# Engineering a nanobody against an Idiomarinaceae carrier domain-containing protein

The target is a carrier domain-containing protein from Idiomarinaceae.

Target sequence: MTIREHQLEQMIRDVMDEVAAETGRETLNQIDSQTLLAESGLDSLGLAIVMARLETRLGFDPFARTSDAQFPRTFSELVALYRRQL

Starting nanobody, numbered sequentially rather than by an antibody scheme: EVQLVESGGGVVQPGRSLRLSCAASGFSISSYVMHWVRQAPGKGLEWIGNIGRSGVALYNPSLKSLVTISRDDSTNTLYLQMNSLRAEDTAIYYCARLRDEDERPGPYGLYWGKGTLVTVSS

In silico complex, binder last:
């Protein structure tokens, strides 16, 4: 799937909202580039599921060429993880 | 039918190492993101880590130095290596698979194994 950069952020937000709803959490509001993911309302499992779903929807593993994968800390880091593959 | 069967749990002494296995059937583990998750007595689910389709593992930062996830595609088996075990590592350990869009999911939209109990006790 080919995706434009401005659509990527919205897809990531949509997937985060999907996972939040499935885990009984409220819709994730007020997420900006500097939002710490630990404070987003999703726990580490939820965020891991977000990333796994993004892998499926985008058709690539963002860590495929990485020797030491690091869990992203902020929303901007999460977006950057996938943007560098565009 | 998709099945995940964890094994290798038991009673171990603090400071020891343990390797858990997750035997998968009904799908190829290399085609899905595979997770390890645990639940300690009286606590919620804690994500340990996963391994992506390319074979690269991602870990919960709080556990990264203590665990290693690997898989053997030829035996369709996922592994969790745990080192320097502590009493707080006592938990039921589960493997889980990312679902396809048209599949009926368990909690978090994942397919879960039945778990294997690890008790760290002197």

None of these binders has been made or assayed; all structures and effects on binding are predictions.

## CDR3 and CDR2 along the target helices

Step 1 makes the edit Y108W in CDR3, and predicted affinity decreases relative to the starting design, which serves as the reference until a variant surpasses it. Binder Tyr108 lies against target Thr23, Leu45 and Ile49, a largely nonpolar patch. The tryptophan variant cannot be placed on the target with confidence, so a poor fit of the larger ring is only a possible explanation.

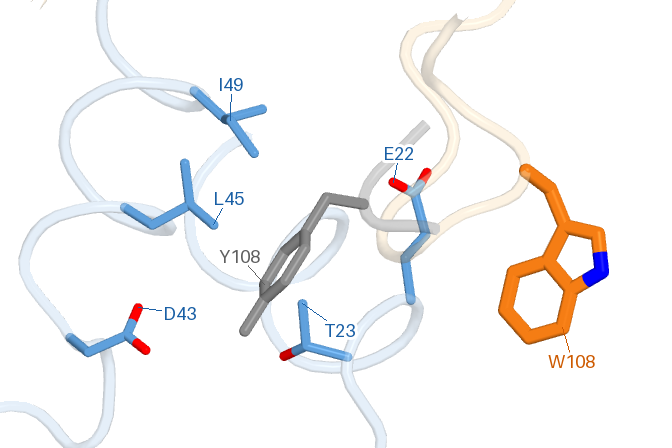
Y108W is laid onto the reference pose near target Thr23, Leu45 and Ile49, with the old side chain in gray, the new one in orange and target residues in blue. The close-ups each come from a single predicted structure, whose polar contacts are dashed; the discussion ignores those that don't recur across predictions.

Step 2 introduces R53K in CDR2, and the modelled interface improves. Binder Arg53 forms a salt bridge with target Glu55, whereas lysine rests against that glutamate and makes a backbone hydrogen bond with it. Elsewhere, binder Tyr108 gains a backbone hydrogen bond to target Arg53. Since the charge is unchanged, the benefit may come from how the loops settle. R53K is carried forward.

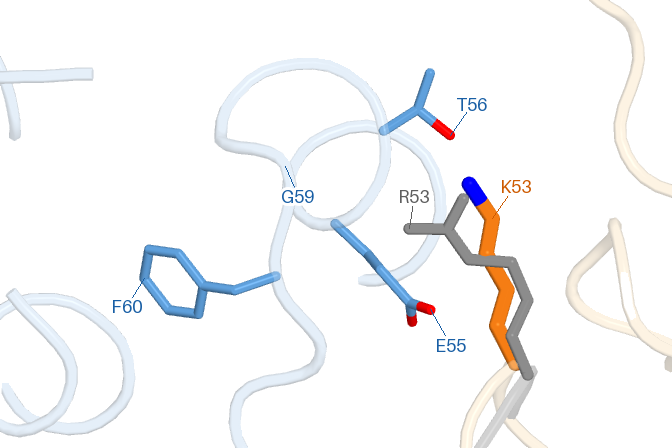
R53K is shown with target Glu55, Thr56, Gly59 and Phe60.

In step 3, the CDR3 edit L98V is predicted to be damaging. Binder Leu98 reaches both Ala52 and Arg53 of the target, while the shorter valine touches only Ala52. The lost reach is a plausible cause, and the reference keeps leucine.

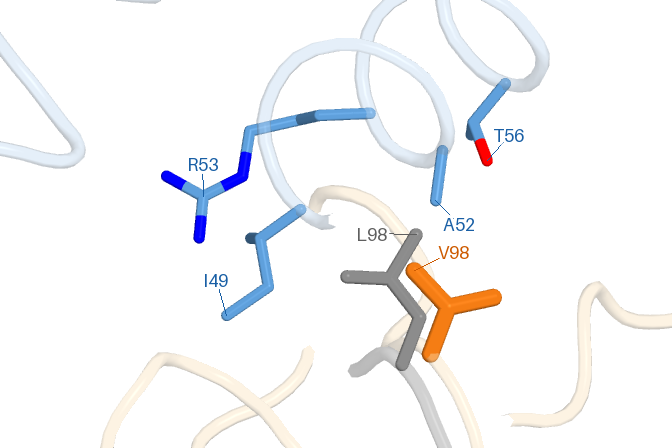
L98V appears beside target Ile49, Ala52, Arg53 and Thr56.

Step 4 places G52R in CDR2, and predicted affinity increases. Glycine, having no side chain, only grazes target Glu55 and Asp61. Arginine forms salt bridges with both and packs against target Asp61 and Phe63; its long arm and broad, positively charged tip suit a pair of neighbouring carboxylates. Binder Trp112 also meets target Leu45.

These gains apparently outweigh the losses: binder Val33 and His35 part from target Ala52 and Ala48, respectively, and binder Lys53 gives up its hydrogen bond to Glu55. The reference becomes G52R + R53K.

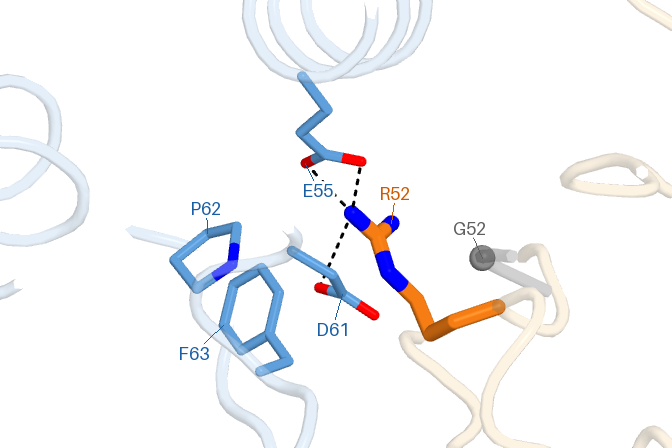
G52R is shown with target Glu55, Asp61, Pro62 and Phe63.

With S54Y, also in CDR2, the modelled interface deteriorates in step 5. Serine and tyrosine both touch target Ala64, so the ring adds bulk without finding another partner. The contacts alone do not explain the decline, and the edit is dropped.

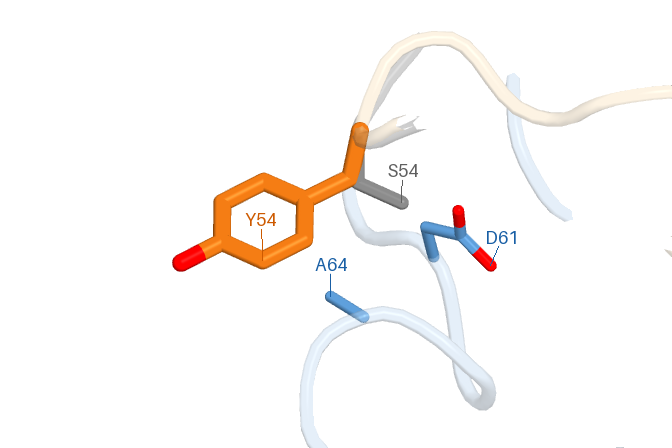
S54Y appears next to target Asp61 and Ala64.

Step 6 tries R52N in CDR2, and predicted affinity decreases sharply. The variant yields no reliable binding geometry, so its contacts are unknown. Asparagine is short and neutral, and presumably cannot replace the salt bridges from binder Arg52 to target Glu55 and Asp61. Arginine stays.

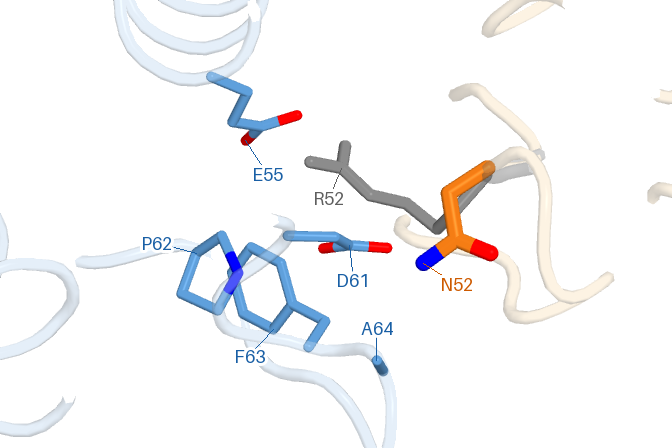
R52N is overlaid on the reference pose near target Glu55, Asp61 and Phe63.

In step 7, L98E in CDR3 is predicted to be advantageous. In the current reference, binder Leu98 packs only against target Ala52, and glutamate does the same. Binder Val33 regains target Ala52 and binder Val56 picks up target Ala64, although binder Arg99 now sits near the similarly charged target Arg53.

Glutamate makes no salt bridge here. It may offset the local positive charge while retaining reach that valine lacks. The reference is now G52R + R53K + L98E.

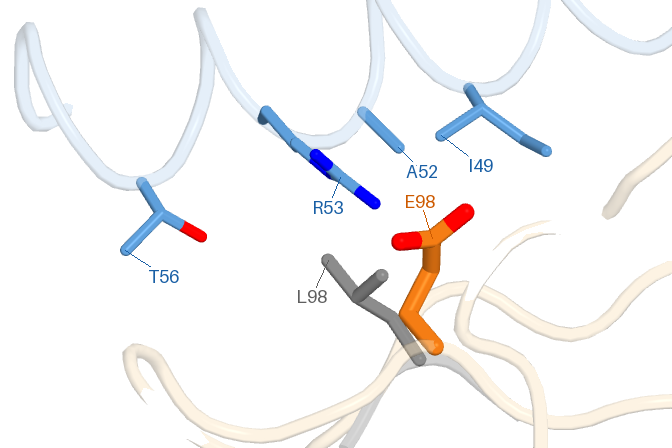
L98E is shown with target Ile49, Ala52, Arg53 and Thr56.

## The acidic patch and the Leu45–Ile49 surface

Step 8 makes the CDR2 edit S54F, and predicted affinity decreases. In this reference, binder Ser54 hydrogen-bonds to target Asp61 as well as touching Ala64. Phenylalanine keeps only the Ala64 contact, and the hydrogen bond from binder Lys64 to target Gln70 also disappears. Together with the tyrosine result, this suggests a site better suited to a small polar residue than to a ring. Serine remains.

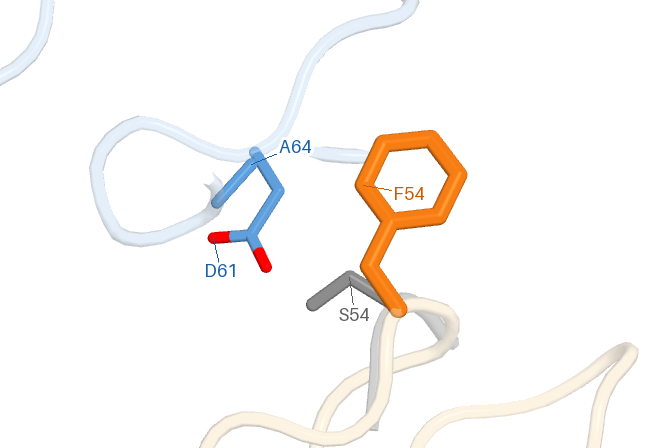
S54F appears beside target Asp61 and Ala64.

Step 9 puts Y108T into CDR3, and the modelled interface deteriorates. Threonine finds no lasting partner where tyrosine covers target Thr23, Leu45 and Ile49. Binder Val37 also loses target Leu45, and binder Lys64 its bond to target Gln70. Threonine seems to surrender the packing with nothing in return, and it is not adopted.

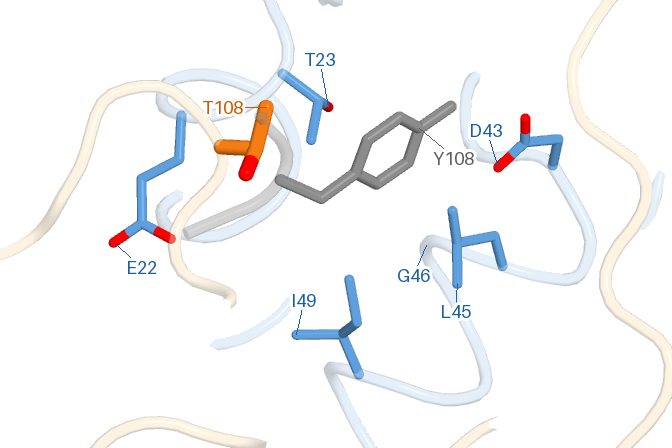
Y108T is shown near target Thr23, Leu45 and Ile49.

The edit in step 10, R52S in CDR2, is predicted to be severely damaging. Serine hydrogen-bonds to target Asp61, but the salt bridges and the packing against target Phe63 are gone. Binder Ser54 and Val56 both leave target Ala64, and binder Lys64 loses its bond to target Gln70. Arg52, which is retained, may therefore help seat the surrounding loop.

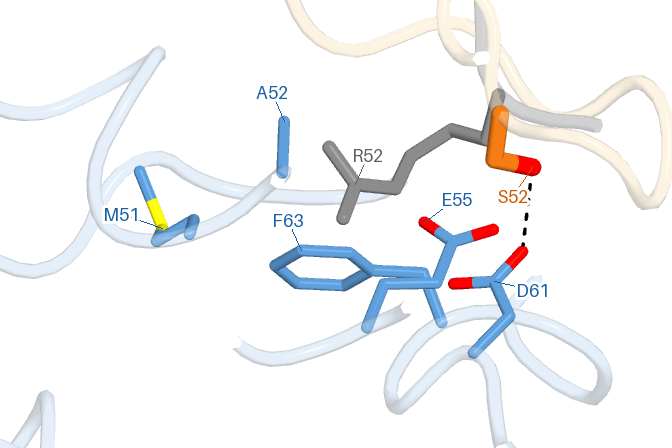
R52S appears with target Glu55, Asp61 and Phe63.

Step 11 tests R52H at the same position, and the modelled interface deteriorates greatly. No dependable pose emerges from which to read contacts. Histidine is shorter than arginine and mostly uncharged at neutral pH, so, like asparagine and serine, it probably lacks the reach and charge to engage target Glu55 and Asp61 together. The reference is unchanged.

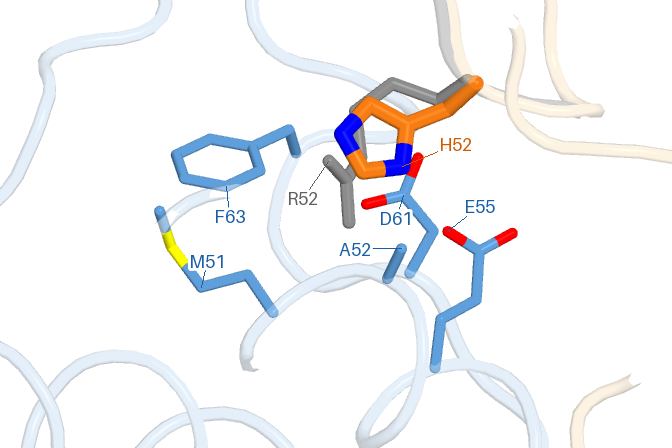
R52H is superimposed on the reference pose beside target Glu55, Asp61 and Phe63.

In step 12, L110Y in CDR3 brings a large decrease in predicted affinity. Both side chains lie against target Ile49. Elsewhere, binder Glu98 gains a hydrogen bond to target Thr56, while binder Ser54 loses target Ala64. These small shifts do not account for so large an effect, though the rigid ring may be hard to accommodate. Leucine is kept.

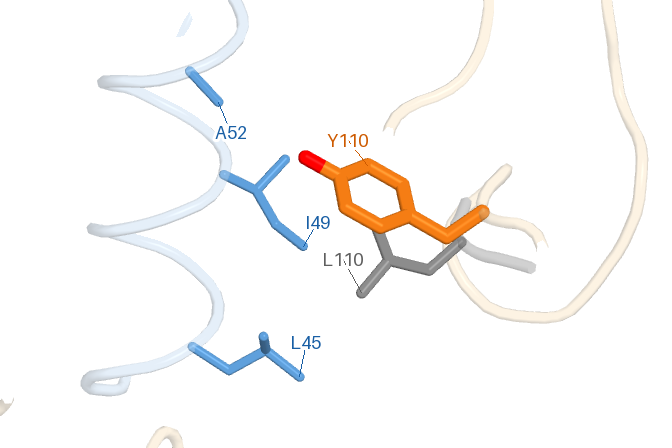
L110Y is shown with target Leu45, Ile49 and Ala52.

Step 13 introduces Y108D in CDR3, which is predicted to be tolerated, with little net change. Aspartate keeps the contact with target Thr23, gives up Leu45 and Ile49, and forms a salt bridge with target Arg25. As with threonine, binder Val37 loses target Leu45 and binder Lys64 its bond to target Gln70. The new charge pair plausibly supplies the compensation that threonine lacks. Without a clear gain, the reference keeps tyrosine.

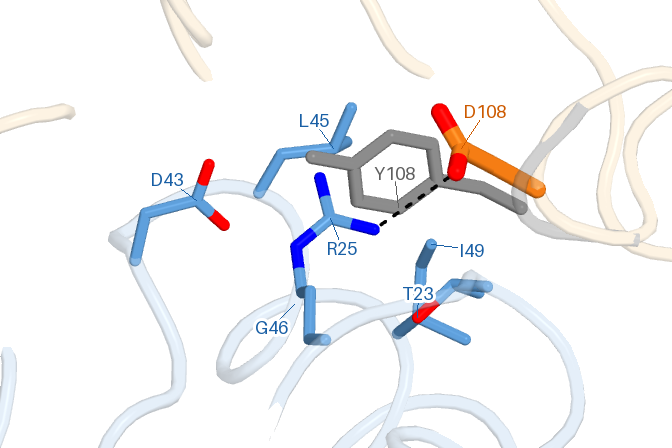
Y108D appears among target Thr23, Arg25, Leu45 and Ile49.

With the CDR3 edit L110R in step 14, the modelled interface deteriorates. Arginine abandons leucine's contact with target Ile49 and settles on no other partner. Binder Glu101 and Pro105 pick up target Thr56 and Glu22, respectively, while binder Lys64 loses its bond to target Gln70. A charged group is probably a poor match for this nonpolar spot, and the edit is discarded.

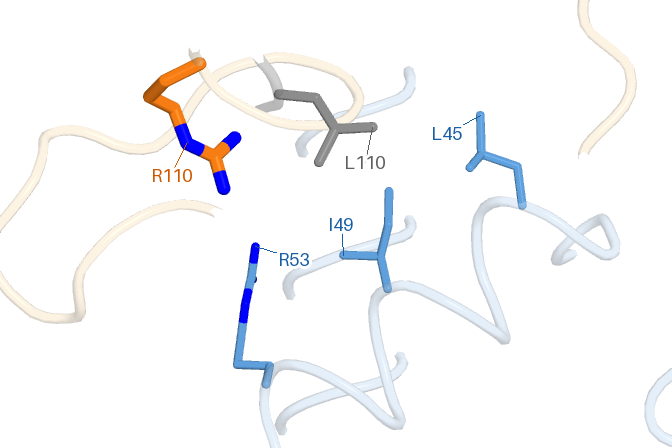
L110R is shown near target Leu45, Ile49 and Arg53.

## The end of CDR2 and the target loop

Step 15 makes the edit L58M in CDR2, and predicted affinity decreases. Binder Leu58 nestles among target Met51, Phe63, Ala69, Gln70 and Phe71. Methionine keeps all but Gln70, while binder Lys64 loses its hydrogen bonds to target Gln70 and the Ala69 backbone. The branched leucine, which stays, may hold this target loop in place better than a flexible chain does.

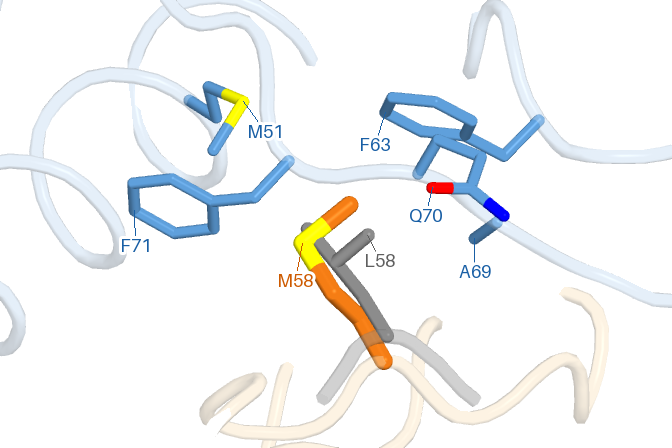
L58M appears with target Met51, Phe63, Ala69, Gln70 and Phe71.

In step 16, the neighbouring edit A57G leaves predicted affinity about the same. Alanine and glycine each only brush target Ala69, so the methyl group seems to contribute little. Binder Lys64 again loses its bond to target Gln70, suggesting that this bond alone is not decisive. The edit is not carried forward.

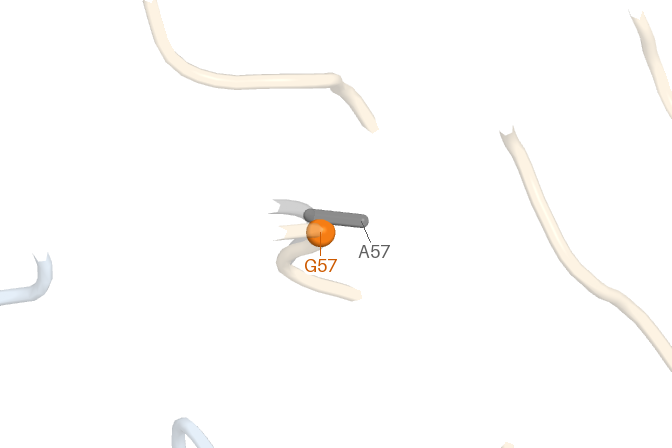
A57G is shown with no target residue near enough to be drawn.

## The interface as a whole

The best design overall is G52R + R53K + L98E. Its interface is modelled with confidence and is predicted to be far better than that of the starting nanobody.

Final sequence: EVQLVESGGGVVQPGRSLRLSCAASGFSISSYVMHWVRQAPGKGLEWIGNIRKSGVALYNPSLKSLVTISRDDSTNTLYLQMNSLRAEDTAIYYCARERDEDERPGPYGLYWGKGTLVTVSS

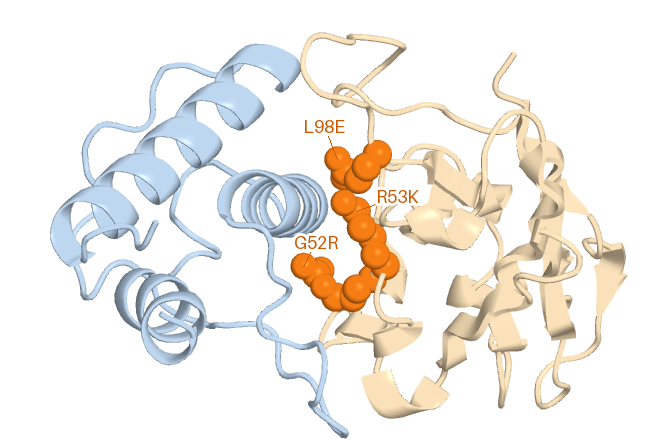
The whole final complex has the target in pale blue, the binder in pale orange and the side chains of G52R + R53K + L98E as orange spheres.

Above all, the predictions favor arginine at binder position 52, where it spans target Glu55 and Asp61. They also favor lysine over arginine at 53, a small polar serine at 54, and glutamate over leucine or valine at 98, although direct contacts only partly explain these preferences.

For nonpolar packing, they favor leucine at binder position 58, against target Met51, Phe63 and Phe71, and at 110, against target Ile49. Position 108 accepts either tyrosine on the nonpolar patch or aspartate paired with target Arg25. Unedited residues also support the modelled interface: binder Val37, Leu45 and Trp47 gather around target Leu45, while binder Lys64 and Glu101 form salt bridges with target Asp68 and Arg57, respectively.

The predictions argue most strongly against shorter, uncharged residues at binder position 52 and tyrosine at 110. They also disfavor aromatic rings at 54, methionine at 58, tryptophan or threonine at 108, and arginine at 110.